An aspartate on one strand of the target, a Ni/Fe hydrogenase from Bacteroidota, marked out the site. It lay among other acidic residues, while isoleucine, leucine and tyrosine side chains nearby offered a more nonpolar surface. The binder was an 84-residue miniprotein with two helices. Every structure and every effect on binding described here came from computation, and none was measured.

Target sequence: MQKLPQILIYGYGNPGRQDDGLGNHFVEMAKEWAAEQGLKNIAFDSNYQLNIEDAAEIADKDIVIFVDASLEEIDSFVLDEITPDAKVEFSMHAVSASYVVHLCKEIYPHCPAAWLLHLKGYEWEFREGLTEKALVNCQKAFEHLKPILLNPQQLLDYPQTH

Starting binder sequence: SILEKIKEAMKMARRVKRMIQKVFKEIRELREEMEEDDDGGDDGDDDLEEAIEILEEKLQKLKKENDAIQKRLFPLIERFQRER

This is the structural model for those sequences.
Amino acid sequence: MQKLPQILIYGYGNPGRQDDGLGNHFVEMAKEWAAEQGLKNIAFDSNYQLNIEDAAEIADKDIVIFVDASLEEIDSFVLDEITPDAKVEFSMHAVSASYVVHLCKEIYPHCPAAWLLHLKGYEWEFREGLTEKALVNCQKAFEHLKPILLNPQQLLDYPQTH
Amino acid sequence: SILEKIKEAMKMARRVKRMIQKVFKEIRELREEMEEDDDGGDDGDDDLEEAIEILEEKLQKLKKENDAIQKRLFPLIERFQRER
């Protein structure tokens, strides 16, 4: 019996800015669900923002799914593969998921297949509370992701590189 | 080597991040306990408030430690990338 891929789901954003907390909320939903399913191959993390040391956290995973709120004109959610050629930013205030993956590939012998789940958000004021529309989008994304997490091979389209 | 310095600093940053997450969780749990036991008397709330204050001081020290690690990491990474 083959070992299941080791997955990290990493949600980031500021819950004190309304829908900017969508990634953190998604992680809590997914964590509860994974526990109910008895899934032991999925790790979870959340933070206010991404940091460069997150490159070390993802380095021993087979798959990483970053989860973020989006201002963009998208319908509910989008799940995108993170490309290895993504432009990088050199700032403590501008660490992107693409930059974290780029660092992982530069520093460590292994790098996971990396994905970014964008959740459509609507309100961003300095207060807590996800909008109802954002919660619906989060739930739709979660329903989409469940069968993928139960059979995650399709997220491993990238060949491993040395 | 610069790569070894980067990896070591990243290990330190991850450890501090985990400590920060743990302290924040402890503070949240104590605040929830205060709300549930509010009719129990002032002495109980004073003990919880003191515990929270100690944890908040620890949190601030950890944030300063993280800031120091980040300040060392960025120049090392810039140099590593420049030399590749």
């Amino acid at each position: 019996m083959q070992k299941l891929p080791q997955i990290l789901i990493y949600g980031y954003g500021n819950p004190g800015r309304q829908d900017d907390g969508l990634g953190n909320h998604f992680v809590e939903m997914a964590k509860e669900w994974a526990a109910e399913q008895g899934l032991k191959n999925i790790a979870f993390d959340s933070n206010y923002q991404l940091n460069i040391e997150d490159a070390a956290e993802i380095a021993d995973k087979d798959i990483v799914i970053f989860v973020d709120a989006s201002l963009e004109e998208i319908d509910s959610f989008v799940l995108d593969e993170i490309t290895p050629d993504a432009k990088v930013e050199f700032s403590m205030h501008a660490v992107s998921a693409s930059y974290v993956v780029h660092l992982c590939k530069e520093i460590y012998p292994h790098c996971p297949a990396a994905w970014l789940l964008h959740l459509k958000g609507y309100e961003w004021e300095f207060r807590e509370g996800l909008t109802e529309k954002a919660l619906v989008n989060c739930q739709k994304a979660f329903e989409h992701l469940k069968p993928i997490l139960l059979n995650p091979q399709q997220l491993l389209d990238y060949p491993q590189t040395h | 080597s610069i790569l070894e310095k980067i990896k070591e600093a990243m290990k330190m940053a991850r450890r501090v991040k985990r400590m920060i997450q743990k302290v924040f969780k402890e503070i949240r749990e104590l605040r929830e306990e205060m709300e549930e036991d509010d009719d129990g008397g002032d002495d109980g709330d004073d003990d919880l408030e003191e515990a929270i204050e100690i944890l908040e001081e620890k949190l601030q020290k950890l944030k300063k430690e993280n800031d120091a690690i980040q300040k060392r990491l960025f120049p090392l990474i810039e140099r590593f990338q420049r030399e590749r």

In the starting model, the binder's first helix ran from the target's Ile107 and Tyr108 to its acidic group of Asp45, Glu53, Asp54 and Glu57. The second helix lay against target Ile52 and Leu103. All substitutions were made in the binder, and each mutant was compared with its parent, the best design up to that point.

The Arg14His/Lys17Arg mutant looked like neither a better nor a worse binder than the parent in the prediction. On the first helix, Lys17 had formed salt bridges with target Asp45, Asp54 and Glu57 and a hydrogen bond to target Tyr10. Arginine exchanged these for a salt bridge to Glu53. His14 hydrogen-bonded to target Glu57 but lost the packing of Arg14 against Glu53 and Ala56. The acidic surface apparently accepted a positive charge in more than one arrangement. The parent was retained.

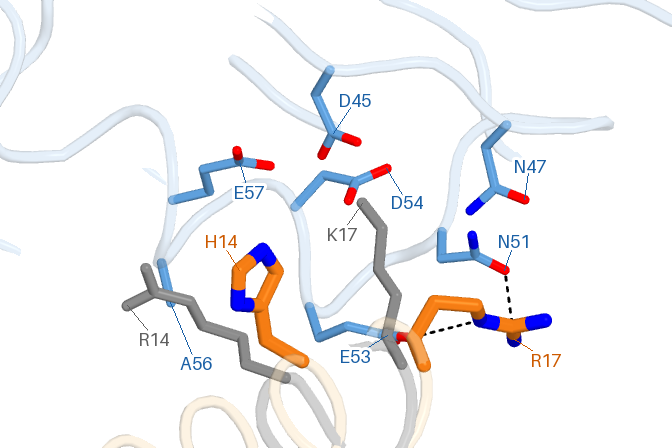
Arg14His/Lys17Arg near target Asp45, Glu53, Asp54 and Glu57, with old side chains in gray, new ones in orange and target residues in blue. In every panel, a dashed line is a polar contact in that particular model; the description keeps to bonds found in a majority of the models.

As far as predicted binding went, Lys7Trp/Met10Ile was neutral. Early in the first helix, Trp7 kept the lysine's contact with target Tyr108 and hydrogen-bonded to the backbone of Ile107. Met10 had reached target Glu53, Ala56, Ile107 and Tyr108, whereas the shorter, branched isoleucine reached only Glu53. Gains and losses may have cancelled, and neither substitution was kept.

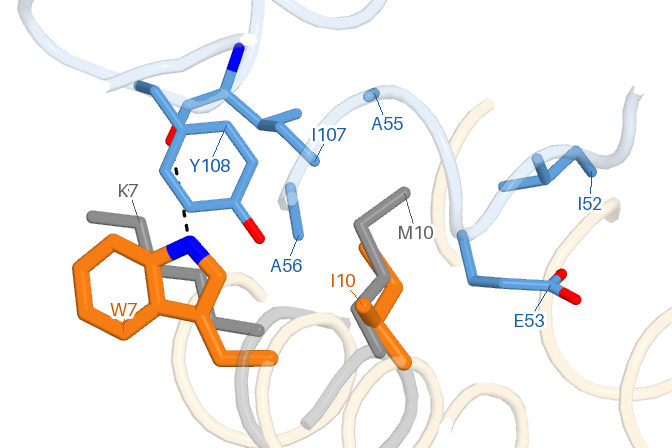
Lys7Trp/Met10Ile beside target Glu53, Ala56, Ile107 and Tyr108.

Modelling Arg14Asp/Arg18Leu suggested poorer binding to the target. Arg18 had paired with target Asp45 and Glu57, and leucine made no lasting contact. Asp14 only grazed target Glu53. Removing two positive charges and adding a negative one opposite an acidic surface was the likely cause, and the mutant was discarded.

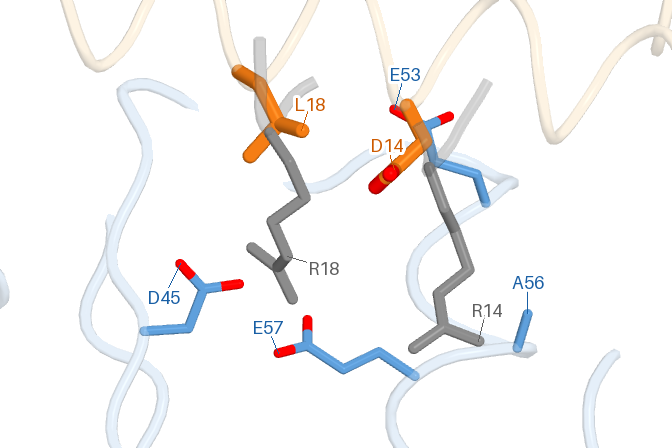
Arg14Asp/Arg18Leu with target Asp45, Glu53, Ala56 and Glu57.

Leu73Asn/Phe80Asn left the binder's predicted potency about the same. On the second helix, Asn73 rested against target Ile52 as the similarly sized leucine had. Phe80 had only brushed target Glu106 and Ile107, so little was lost when asparagine fell out of contact. The parent stayed in place.

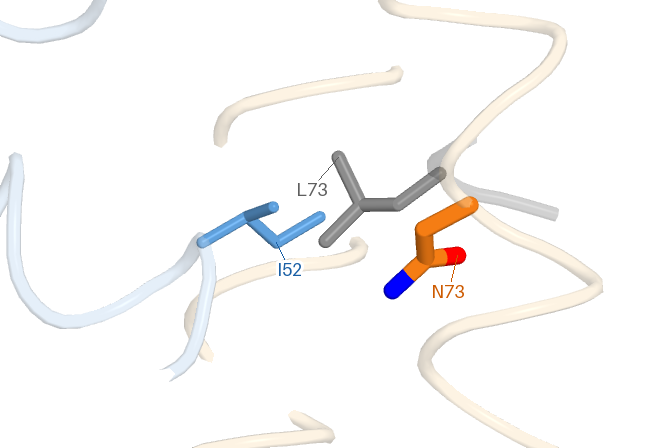
Leu73Asn next to target Ile52.

The Phe74Ser/Phe80Ser mutant was predicted to be a worse binder than the parent. Phe74 had covered target Ile52, Ser91 and Met92, and neither serine held a contact. Since the ring at position 80 had already been removed without evident cost, the uncovering of this surface by a small side chain at 74 was the more probable explanation. The pair was dropped.

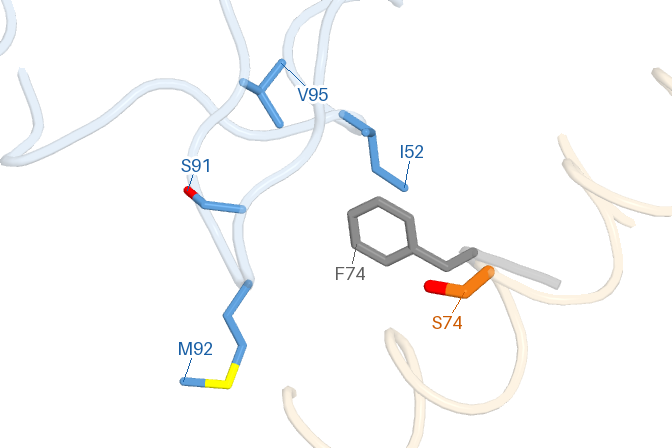
Phe74Ser facing target Ile52, Ser91 and Met92.

For predicted binding, Lys7Ser/Lys17Leu was severely detrimental. The binder could no longer be placed on the target with any confidence, so no new contacts could be assigned. Serine was short for the reach to target Ile107 and Tyr108, and leucine could not pair with the carboxylates around Lys17. The lost charge at 17 was a plausible cause, although the two effects were not separated. The parent was unchanged.

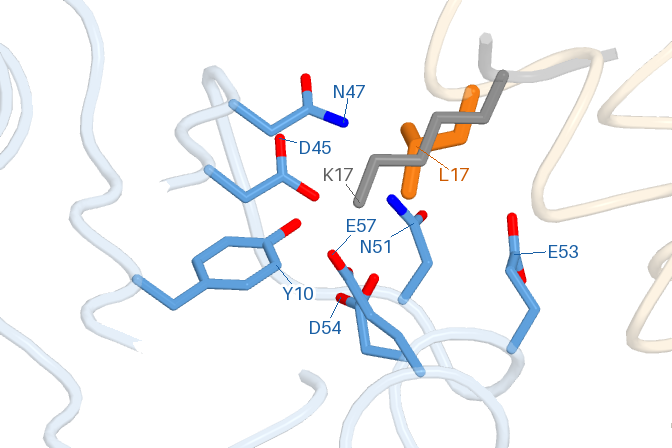
Lys17Leu with target Tyr10, Asp45, Asp54 and Glu57.

Calculations on Ala13Gln/Gln70Lys suggested much poorer binding. Both positions, one on each helix, had faced target Glu53. Gln70 had hydrogen-bonded to it, but lysine, despite its complementary charge, lay instead at the fringe of target Met92 and His93. Gln13 still touched Glu53 and may have crowded a space suited to alanine. Either substitution could have been responsible, and neither was kept.

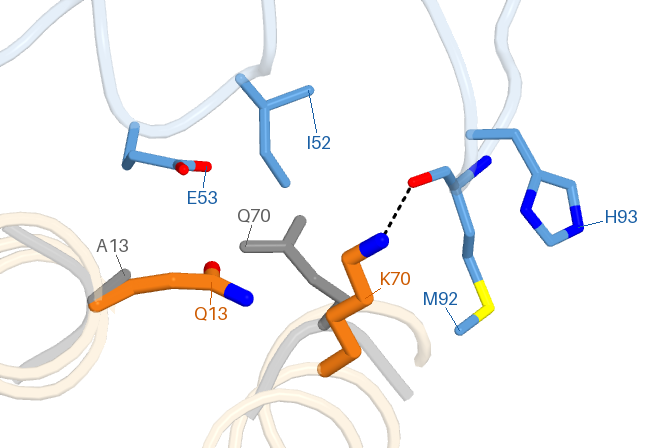
Ala13Gln/Gln70Lys around target Glu53, Met92 and His93.

Phe80Leu/Gln81Glu made the binder neither more nor less potent in the prediction. Near the end of the second helix, Leu80 was as peripheral as phenylalanine had been. Glu81 gave up the glutamine's hydrogen bond to target Glu106 and bonded to target Tyr99 and His102 instead, apparently an even exchange. The parent was retained.

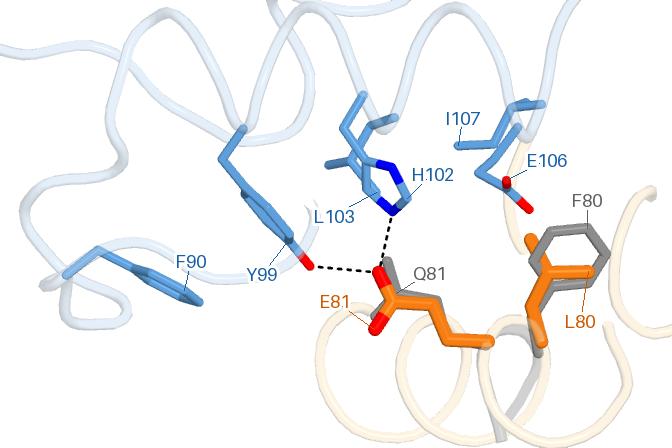
Phe80Leu/Gln81Glu near target Tyr99, His102, Glu106 and Ile107.

The Met10Phe/Gln81Arg mutant looked, by computation, like a better binder than the parent. Phe10 preserved the methionine's contacts and extended them to target Ile52, while Arg81 replaced the hydrogen bond to target Glu106 with a salt bridge. Elsewhere, binder Ile20 met target Tyr48 and binder Arg31 paired with target Glu128, although Lys7 of the binder loosened its hold. Fuller nonpolar packing and the new charge pair may both have helped. This mutant became the parent.

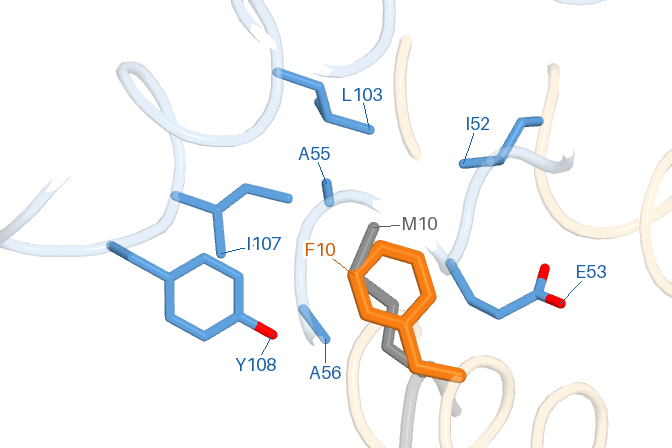
Met10Phe among target Ile52, Glu53, Ala56, Ile107 and Tyr108.

In terms of modelled binding, Arg18Lys/Lys63Arg was detrimental. Although both substitutions conserved charge, Lys18 scarcely reached target Asp45, where arginine had bridged Asp45 and Glu57. On the second helix, Arg63 lost the lysine's packing against target Tyr48, and binder Ile20 and Asn66 also let go of that ring. Side-chain length and shape seemed to matter beyond charge alone, and the mutant was set aside.

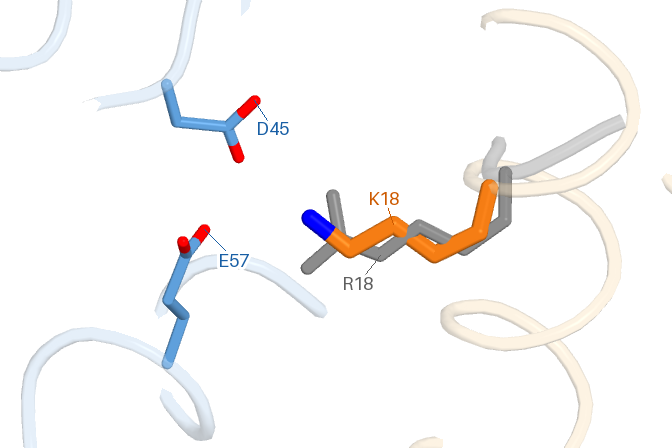
Arg18Lys opposite target Asp45 and Glu57.

Modelling Asn66Ser/Asp67Leu pointed to weaker binding. From the second helix, Asn66 had hydrogen-bonded to Tyr48 and Asn51 in a target loop, and the shorter serine held neither. Leu67, replacing an aspartate with no stable partner, only skimmed target Met92. That slight contact presumably could not repay the lost hydrogen bonds, and the parent stood.

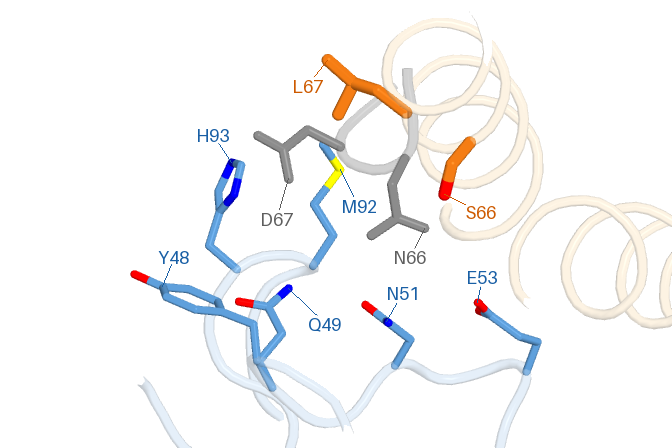
Asn66Ser/Asp67Leu near target Tyr48, Asn51 and Met92.

Lys7Phe/Ile77Leu rendered the binder more potent in the prediction. Lys7 had by then been only loosely associated with target Ile107 and Tyr108, and phenylalanine settled against both. On the second helix, Leu77 kept the isoleucine's partners, target Ile52 and Leu103, and nearby Arg81 of the binder gained a hydrogen bond to target Tyr99. The ring suited its nonpolar surroundings, but a better fit of leucine could also have contributed. Both substitutions passed into the new parent.

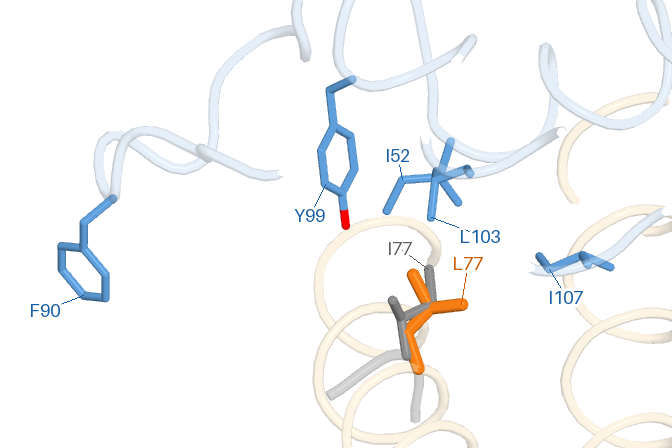
Ile77Leu beside target Ile52, Tyr99 and Leu103.

The Gln21Asn/Phe74Gln mutant was predicted to bind about as well as the parent. On the first helix, Asn21 kept the hydrogen bond to the backbone of target Ser46 but lost that to Asp45. Gln74 made only glancing contact with target Ile52 and Phe90, where phenylalanine had pressed on Ile52 and Val88. The contacts did not explain why this was tolerated when the earlier serine pair was not, though the parent had since changed. Neither substitution was adopted.

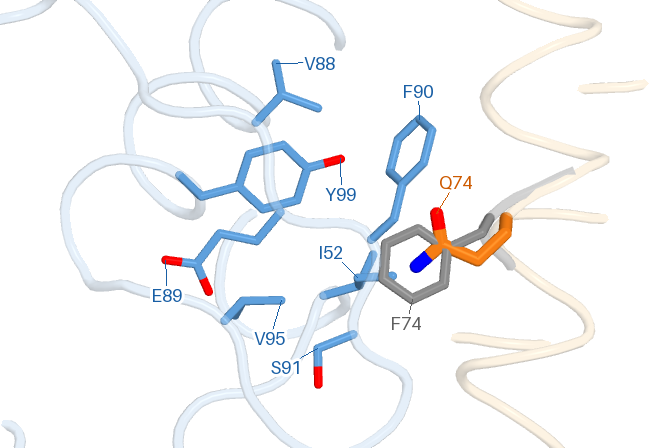
Phe74Gln near target Ile52, Val88 and Phe90.

As far as computed binding went, Lys17Glu/Arg31Phe was strongly detrimental. Glu17 hydrogen-bonded to target Asn47 but lost the lysine's links to Tyr10, Asp45, Asp54 and Glu57. Farther along the first helix, Phe31 abandoned the salt bridge to target Glu128, which binder Arg28 took over. With that pairing replaced, charge reversal amid the carboxylates seemed the larger fault. The mutant was discarded.

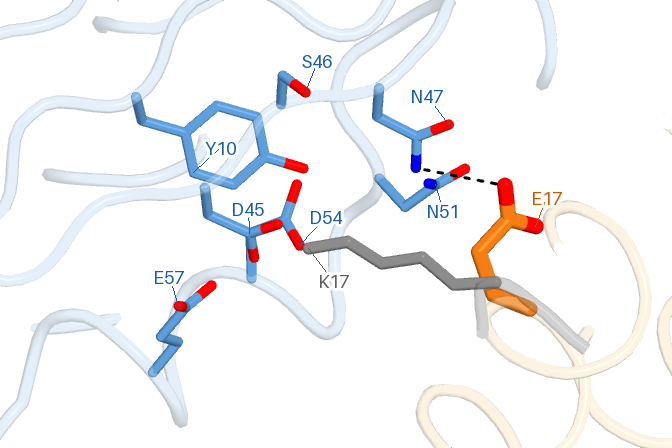
Lys17Glu with target Tyr10, Asp45, Asn47, Asp54 and Glu57.

Calculations on Lys17Met/Gln21Asn indicated far poorer binding. Methionine, similar to lysine in length but uncharged, lay against target Asn47 and Tyr48 and formed no salt bridges. Asn21 bonded to target Asn47 and the Ser46 backbone but not to Asp45, and binder Asn66 lost its bonds to target Tyr48 and Asn51. Because Gln21Asn had been tolerated in another pairing, suspicion fell mainly on the missing charge. The parent was retained.

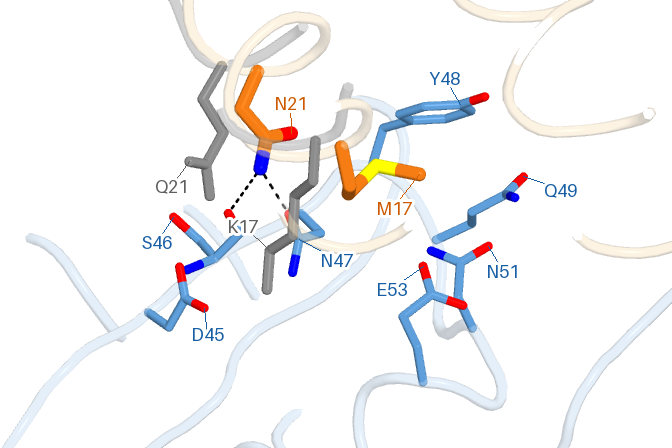
Lys17Met/Gln21Asn beside target Asp45, Ser46, Asn47 and Tyr48.

Lys17Met/Arg84Gln was expected to render the binder less potent. Met17 again traded the salt bridges for packing on target Asn47 and Tyr48. At the binder's C-terminus, Gln84 hardly reached target Glu106, with which arginine had paired. The decline was milder than when Lys17Met accompanied Gln21Asn, so the cost of losing the lysine probably depended on its neighbors. This mutant was also set aside.

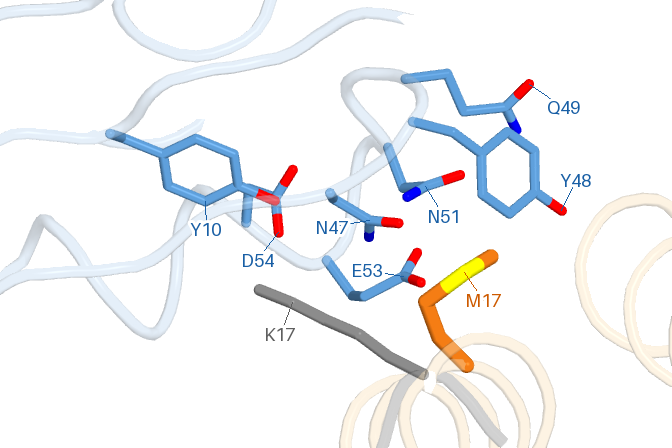
Lys17Met near target Tyr10, Asn47, Tyr48 and Asp54.

The Gln21Asn/Gln60Ala mutant looked neither better nor worse than the parent in modelled binding. Asn21 once more held the backbone of target Ser46 without Asp45, and position 60, on the second helix, had no stable contact before or after. The bond from 21 to Asp45 thus appeared dispensable while Lys17 was present. The parent was kept.

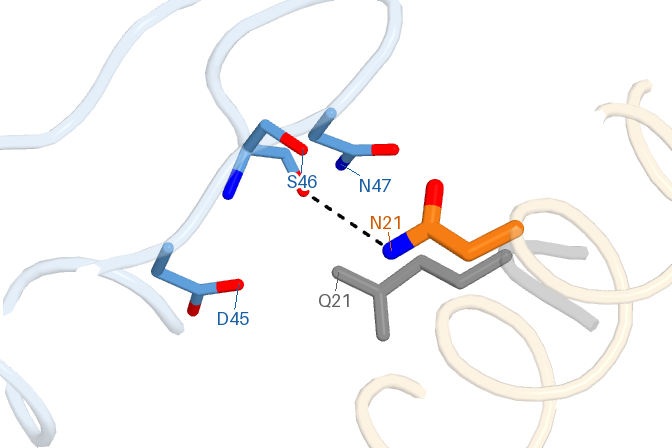
Gln21Asn next to target Asp45, Ser46 and Asn47.

The best design overall carried Lys7Phe/Met10Phe/Ile77Leu/Gln81Arg. Its interface was modelled with confidence, and it was predicted to bind far better than the starting design.

Final binder sequence: SILEKIFEAFKMARRVKRMIQKVFKEIRELREEMEEDDDGGDDGDDDLEEAIEILEEKLQKLKKENDAIQKRLFPLLERFRRER

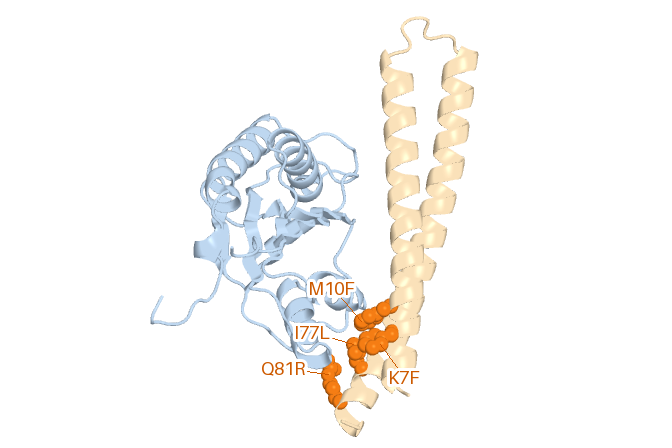
The whole final complex, with the target in pale blue, the binder in pale orange and the side chains that differed from the start as orange spheres.

The predictions favored, above all, a positive charge at binder position 17, facing target Asp45, Asp54 and Glu57. Lysine served and arginine was tolerated, whereas every mutant with leucine, methionine or glutamate there fared worse. Arginine was preferred at 18, and the best design also set arginines at 81 and 84 against target Glu106. On the nonpolar surface, the predictions favored phenylalanines at binder 7 and 10 over target Ile107 and Tyr108, with leucine at 77 against Ile52 and Leu103. Between these regions they favored retaining binder Asn66 and Gln70 as hydrogen-bonding partners for target Tyr48, Asn51 and Glu53, along with a small Ala13 and with Lys63 against Tyr48.

Binder positions 21, 60, 73 and 80 were more permissive, and 74 accepted glutamine, though the mutant with serine there declined. Since all substitutions came in pairs, these assignments remained inferences. What the predictions most consistently disfavored was stripping positive charge from the first helix, or adding negative charge to it, where it faced the target's carboxylates.